# Designing a minibinder against a Saprospiraceae exonuclease domain protein

A helical leucine, surrounded by polar and aromatic neighbors, marks this site on the exonuclease domain-containing protein of a Saprospiraceae bacterium.

Target sequence: MAYIIIDLEATCWNPNSVQYEQEIIEIGAVYLDSFLTPVKQFSKLVRPVKNPQISLYCKQLTGLQQIDLDKAKDFKFVIEAFLDWSSHQENNGVFYTWGSKDLKLIKDDCRNHRMDCDWINGLVDLKPQYAKIKNLPKPVGLDKALKIENIEFEGGRHRALPDASNLAKLFIKLFEHWDK

Starting minibinder: SEQQRIADLQQGDNELQAAVALLQKGRVAESKAKYVGLVDFFAKTDNPFAKDILRQFRQKVAKLQ

Co-folded model of the target and the binder:
Amino acid sequence: MAYIIIDLEATCWNPNSVQYEQEIIEIGAVYLDSFLTPVKQFSKLVRPVKNPQISLYCKQLTGLQQIDLDKAKDFKFVIEAFLDWSSHQENNGVFYTWGSKDLKLIKDDCRNHRMDCDWINGLVDLKPQYAKIKNLPKPVGLDKALKIENIEFEGGRHRALPDASNLAKLFIKLFEHWDK
Amino acid sequence: SEQQRIADLQQGDNELQAAVALLQKGRVAESKAKYVGLVDFFAKTDNPFAKDILRQFRQKVAKLQ
Repeated sequence: MAYIIIDLEATCWNPNSVQYEQEIIEIGAVYLDSFLTPVKQFSKLVRPVKNPQISLYCKQLTGLQQIDLDKAKDFKFVIEAFLDWSSHQENNGVFYTWGSKDLKLIKDDCRNHRMDCDWINGLVDLKPQYAKIKNLPKPVGLDKALKIENIEFEGGRHRALPDASNLAKLFIKLFEHWDK
Repeated sequence: SEQQRIADLQQGDNELQAAVALLQKGRVAESKAKYVGLVDFFAKTDNPFAKDILRQFRQKVAKLQ
């Protein structure tokens, strides 16, 4: 049994500005083995194709550079590399994320690139589960959940691999409580 | 101030969206003028990202012919 903790960054715009269809621009993941040991990680940028020019809002939030995104492989190439990296079929791997946005982002980008997305249908959203576990009135962001659990955030915020790594710490800490 | 930095980025994003839309319509000269305006705007702002923003837009201006 493998536990694959993922986080995504996507194109985004200031809430007061015109909104466009979001596209994934970064994929980060941590692979946990059956002993909950982090044994490998994935970190790749993804070139957006519908709206290739990222907003200044997105640049400020993520710290990502336009030139690096322009050089990146497109979604199809990167997701195929991600799935191969994950070995999820060979290891009975399950994907975990924080929030409902990631499922929508993956399905939308799979559709836009004419790719099958059946592999993501088992994605487990930990965010509402955490609210239930802690009896919170509403779901909370990852930063707040880490603070509640006294887990020090490590790495750059709003970057896919650091966020996935910190989610993995939360996943491990509450392992007996999740609905896996 | 943080509010002024946010406001500057919002104004910059509005102009950037307009510049991109012009380029998509084939209006290269008008798009280039907006990118020049973005360079001028951020050269005068107190935004911590200004150096990277300026580099990006100066490179864009140089490529638009």

All structures and outcomes here are computed, and none is confirmed by experiment.

The binder has 65 residues and three helices. At the start, its L9, F42, I53 and F57 gather around target L56, while its D13 hydrogen-bonds to the backbone of target L56 and Y57. Mutations always refer to the binder, and each variant is built on the running best, initially this starting design.

## Variant 1

Problem: What does R5H/F49L, in helices 1 and 3, do?

Solution: It gives a predicted gain and becomes the running best. Binder L49 rests against target Q60 as the phenylalanine does, and neither residue at position 5 keeps a target contact. Binder Q56 newly meets target Q66, which may help, but neither mutation can be credited alone.

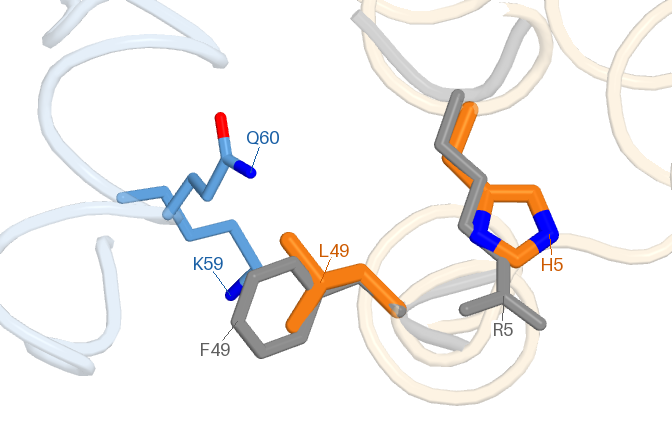
R5H/F49L is shown with target K59 and Q60, with old side chains gray, new ones orange and target residues blue. Here and below, any dashes link polar atoms that lie close in one sampled model; the text goes by what most predictions agree on, which may be fewer bonds.

## Variant 2

Problem: How does D13F/F42H/F57D, spanning all three helices, fare?

Solution: It underperforms badly in silico and cannot be placed reliably. Phenylalanine cannot reproduce binder D13's hydrogen bonds, and the other mutations put polar groups where nonpolar rings meet target L56. Either change could contribute.

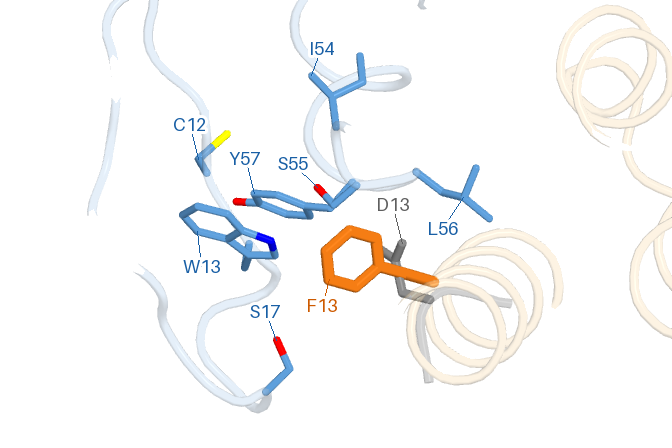
D13F is overlaid on the earlier pose near target S55, L56 and Y57.

## Variant 3

Problem: What follows from D13A/Q56T, in helices 1 and 3?

Solution: A large predicted loss follows, with an uncertain pose. Alanine lacks the carboxylate that bonds to the target backbone, a likely cause, although the shorter threonine may also miss target Q66.

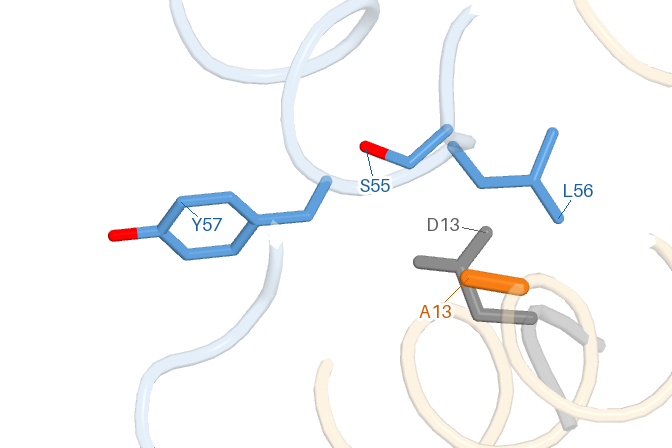
D13A is superimposed on the earlier pose beside target S55, L56 and Y57.

## Variant 4

Problem: How does K25R/Q56E, in helices 1 and 3, compare?

Solution: It outperforms the running best in silico, and both mutations carry forward. Binder E56 still lies against target Q66 and adds a hydrogen bond to target Q53 and a salt bridge to target K59. Charge pairing plausibly explains the gain, since binder position 25 has no lasting contact before or after.

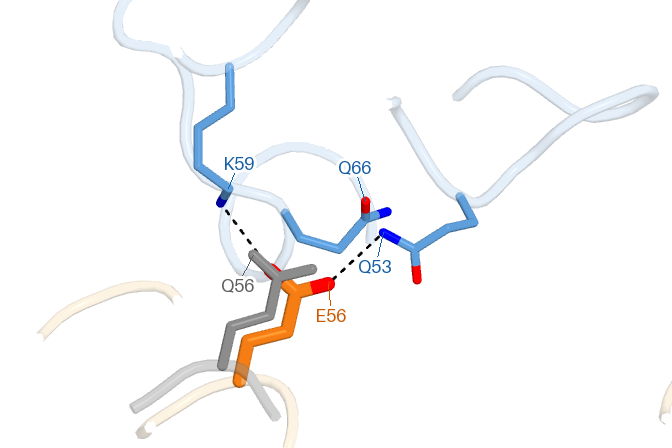
Q56E appears with target Q53, K59 and Q66.

## Variant 5

Problem: What is the effect of F42Y/I53V, in helices 2 and 3?

Solution: It is computed to be strongly unfavorable. Both positions still touch target L56, and binder V53 also reaches target K59, so the contacts do not explain the loss. An added hydroxyl or a missing methyl may disturb the fit.

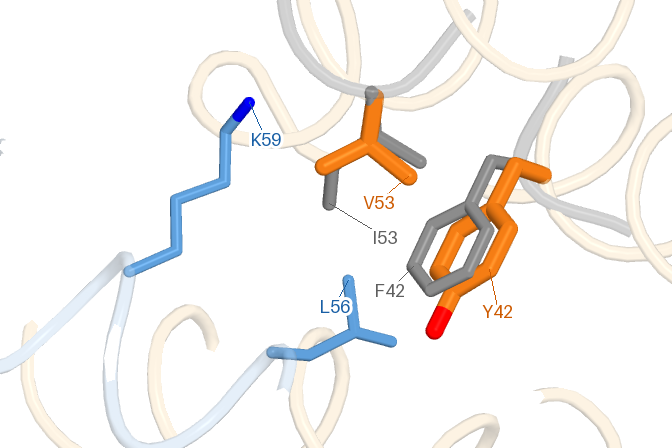
F42Y/I53V is drawn with target L56 and K59.

## Variant 6

Problem: Where does N14Q/D52E/E56N, in helices 1 and 3, lead?

Solution: The predicted loss is large. Binder N56 only grazes target K59 and Q66, losing the salt bridge and the bond to target Q53, and position 14 loses a faint contact with target S17. Binder E52 retains the hydrogen bond to target Q65 and forms its own bridge to target K59, apparently without compensating.

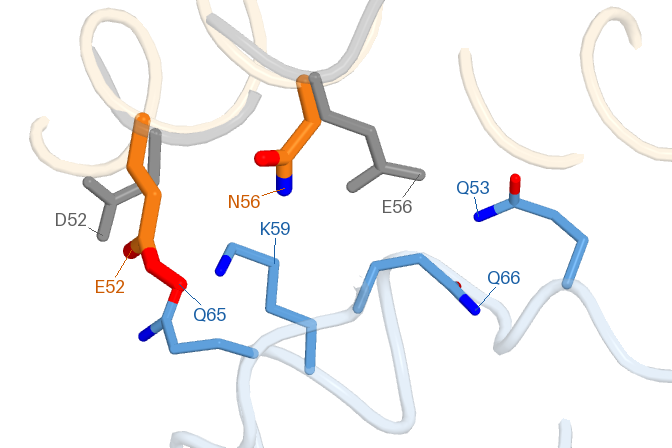
D52E/E56N is shown among target Q53, K59, Q65 and Q66.

## Variant 7

Problem: How does I53V/E56D, within helix 3, perform?

Solution: It underperforms by a wide margin in silico. Binder position 53 trades target L56 for target K59. Binder D56 keeps its charge but loses the salt bridge and hydrogen bond, suggesting that glutamate's reach matters too.

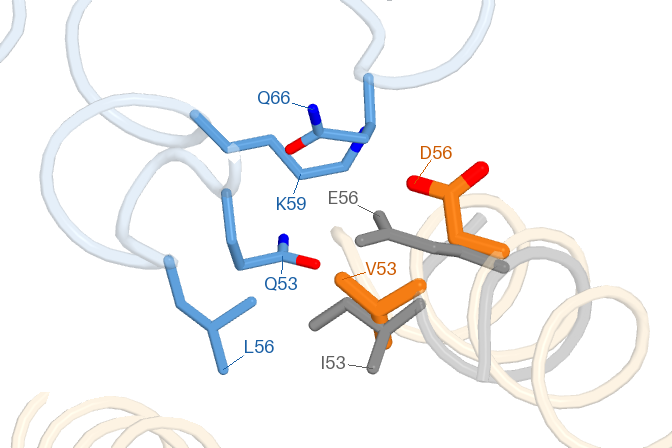
I53V/E56D appears with target Q53, L56, K59 and Q66.

## Variant 8

Problem: What happens with L16P/I53F/E56S, in helices 1 and 3?

Solution: There is a large predicted loss and no dependable pose. Proline may distort helix 1 where binder L16 meets target Q53 and L56. Phenylalanine may crowd target L56, and serine cannot form a salt bridge.

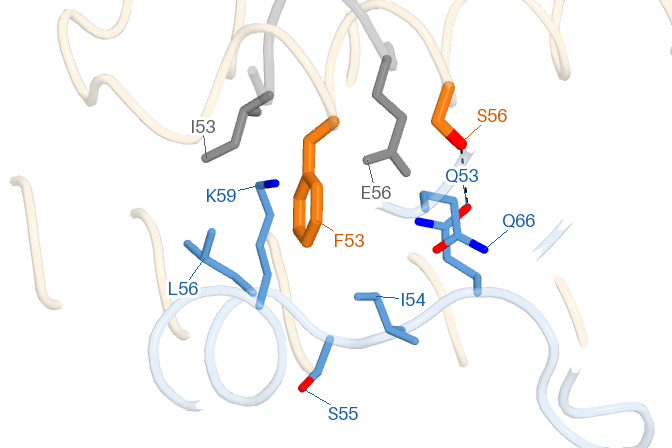
I53F/E56S is drawn near target Q53, L56, K59 and Q66.

## Variant 9

Problem: How does D13E/N14Q/F42K, in helices 1 and 2, turn out?

Solution: It is computed to be highly unfavorable, and its placement is unresolved. The longer acid may misalign the bonds to the target backbone, while lysine brings charge into the packing around target L56. N14Q alters only a marginal contact.

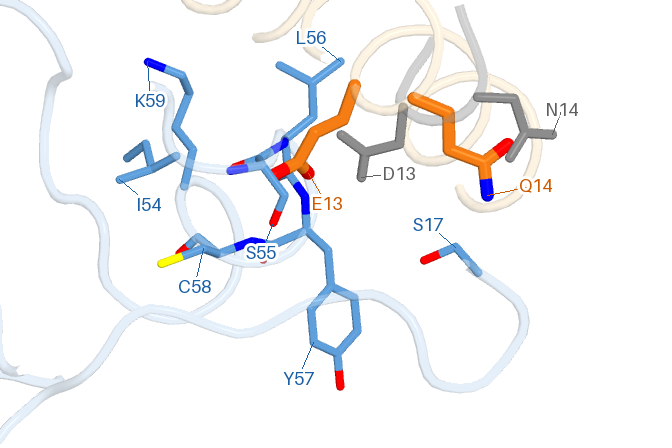
D13E/N14Q is laid over the earlier pose near target S17, L56 and Y57.

## Variant 10

Problem: What does F42W/L49S, in helices 2 and 3, yield?

Solution: It yields a predicted loss. Binder W42 still meets target L56, but the small S49 hardly reaches target Q60, and binder E56 loses its packing against target Q66. Thinner contact along helix 3 may be responsible.

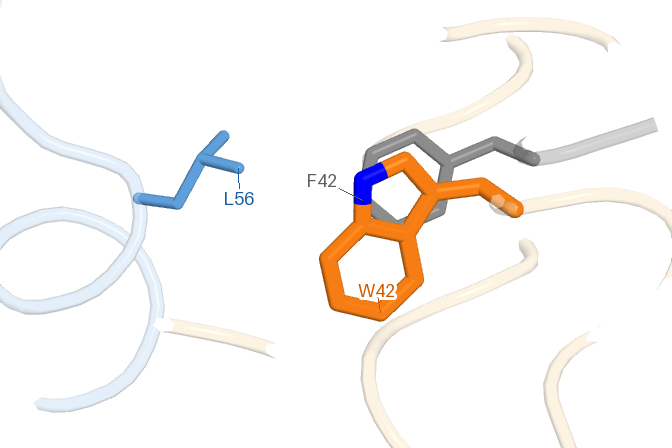
F42W is shown beside target L56.

## Variant 11

Problem: How does the design respond to D13E/E56Q, in helices 1 and 3?

Solution: It underperforms severely in silico, with no trustworthy pose. Glutamine gives up the charge that pairs with target K59, but earlier designs dock with binder Q56. Suspicion therefore falls on D13E, whose extra methylene may displace the carboxylate.

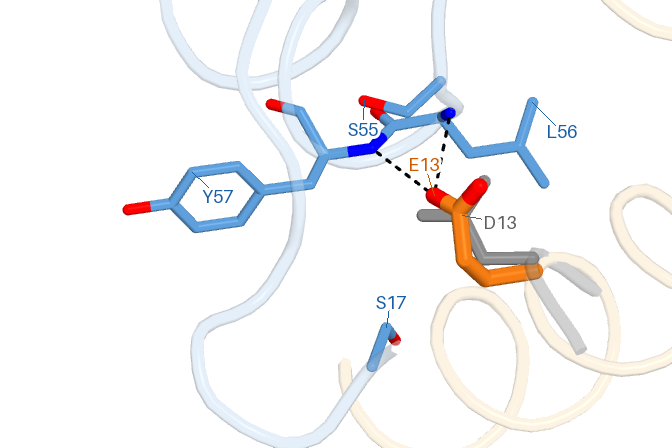
D13E appears with target S17, S55, L56 and Y57.

## Variant 12

Problem: What comes of L9R/Q10I/L16I, all in helix 1?

Solution: The result is a large predicted loss with uncertain docking. Arginine replaces a leucine lying against target L56 and Q60, while isoleucines replace the residues meeting target N14, Q53 and L56. Buried charge or a helix weakened by beta-branching could be to blame.

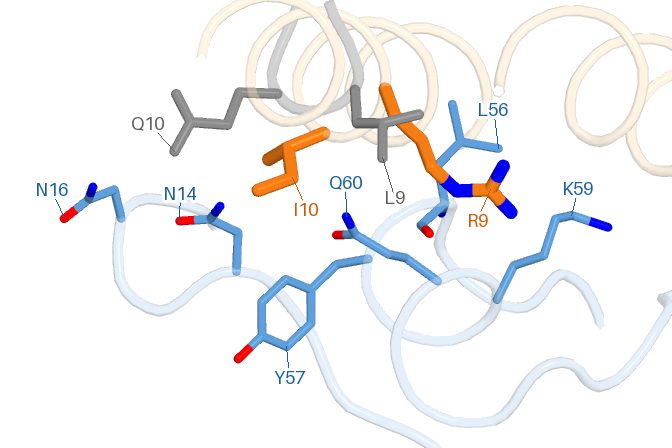
L9R/Q10I is overlaid on the earlier pose near target N14, L56 and Q60.

## Variant 13

Problem: How does L9M/Q17E, in helix 1, compare?

Solution: It is computed to be unfavorable. Binder M9 preserves the contacts with target L56 and Q60. Position 17 exchanges packing on target Y20 and a bond to the target V18 backbone for a hydrogen bond to target Y20, possibly a poor trade.

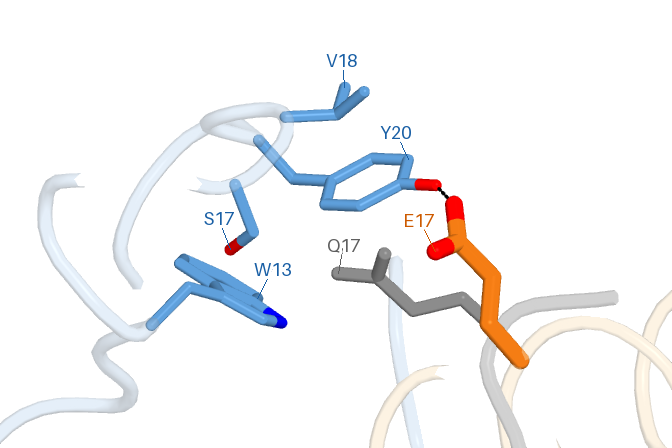
Q17E is drawn with target W13, S17, V18 and Y20.

## Variant 14

Problem: What does V20I/I53V/F57W, in helices 1 and 3, do?

Solution: It underperforms in silico. Binder position 20 stays on target Q53, and positions 53 and 57 stay on target L56. However, the unchanged binder L16 loses both those partners, suggesting that reshaped neighbors shift the packing.

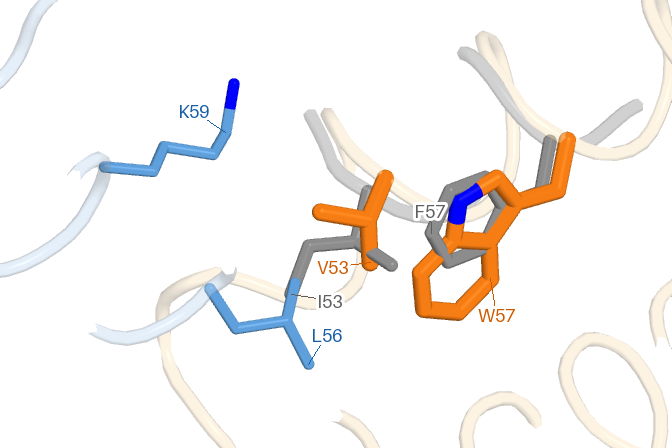
I53V/F57W is shown with target L56 and K59.

## Variant 15

Problem: How does I6A/D8E/Q17Y, in helix 1, fare?

Solution: It is computed to be favorable and becomes the running best. Binder Y17 gives up the bond to the target V18 backbone but keeps target Y20, adds packing against target W13 and S55, and hydrogen-bonds to target W13 and the backbone of target Q53 and S55. A ring bearing a hydroxyl suits this aromatic and polar patch. It probably drives the gain, as binder positions 6 and 8 have no persistent target contact in either design.

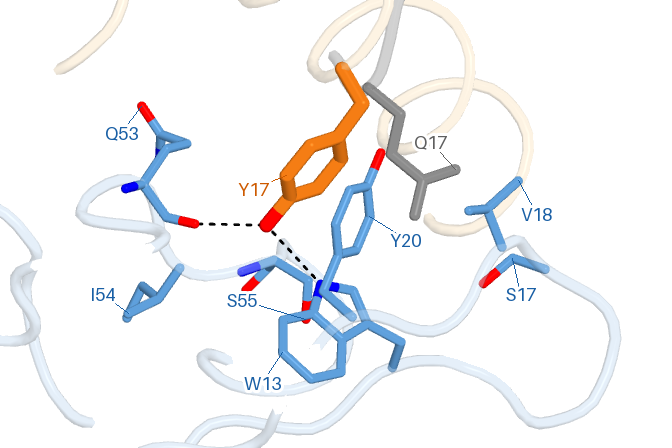
Q17Y appears among target W13, V18, Y20, Q53 and S55.

## Variant 16

Problem: What is the effect of Y17L/Y35E/L49F, across all three helices?

Solution: The predicted loss is large, and no reliable pose emerges. Leucine lacks binder Y17's ring and hydroxyl. Binder Y35 only brushes target Q53, but a charge there may upset the fold. L49F restores a starting residue and seems less likely to prevent docking.

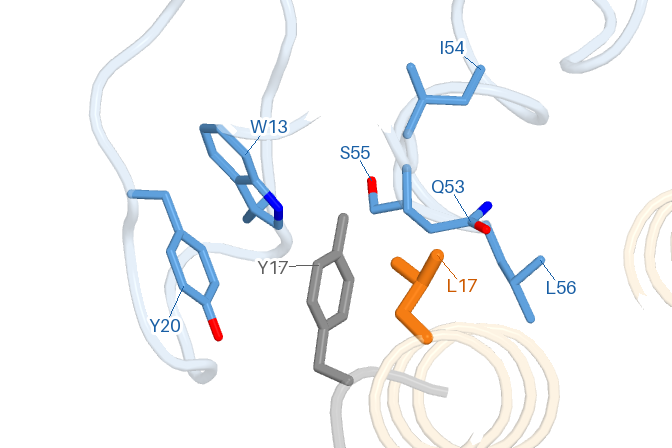
Y17L is superimposed on the earlier pose near target W13, Y20, Q53 and S55.

## Variant 17

Problem: What follows from G12I/D13P/I53V, in helices 1 and 3?

Solution: It underperforms heavily in silico, and its pose is uncertain. Proline removes binder D13's carboxylate and may kink the helix. Isoleucine adds bulk where binder G12 skims target L56, and valine trims another partner of that leucine.

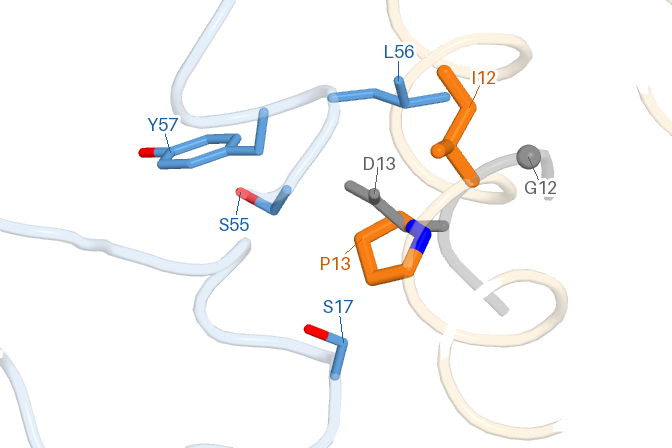
G12I/D13P is laid over the earlier pose near target S55, L56 and Y57.

## The overall best design

Variant 15 is the overall best. It carries R5H/I6A/D8E/Q17Y/K25R/F49L/Q56E, has a confidently modelled interface and shows a large predicted gain over the start.

Final sequence: SEQQHAAELQQGDNELYAAVALLQRGRVAESKAKYVGLVDFFAKTDNPLAKDILREFRQKVAKLQ

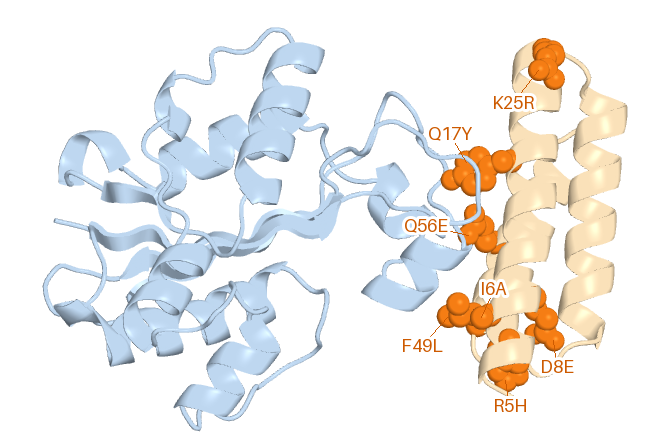
The final complex shows the target in pale blue, the binder in pale orange and side chains that differ from the start as orange spheres.

## What this target wants from a binder

The predictions favor a nonpolar cradle for target L56, built from binder L9, L16, F42 and I53, with binder V20 on target Q53 and binder L49 on target Q60. Around it, they favor a short aspartate at binder position 13 for the target backbone, a tyrosine at 17 for target W13 and Y20, and a glutamate at 56 long enough to reach target Q53 and K59. Binder D52 adds a hydrogen bond to target Q65.

They disfavor variants that replace binder D13, shorten binder E56 or I53, put polar groups in the cradle, or place proline in helix 1. Because every variant combines mutations, each of these single-position preferences remains an inference.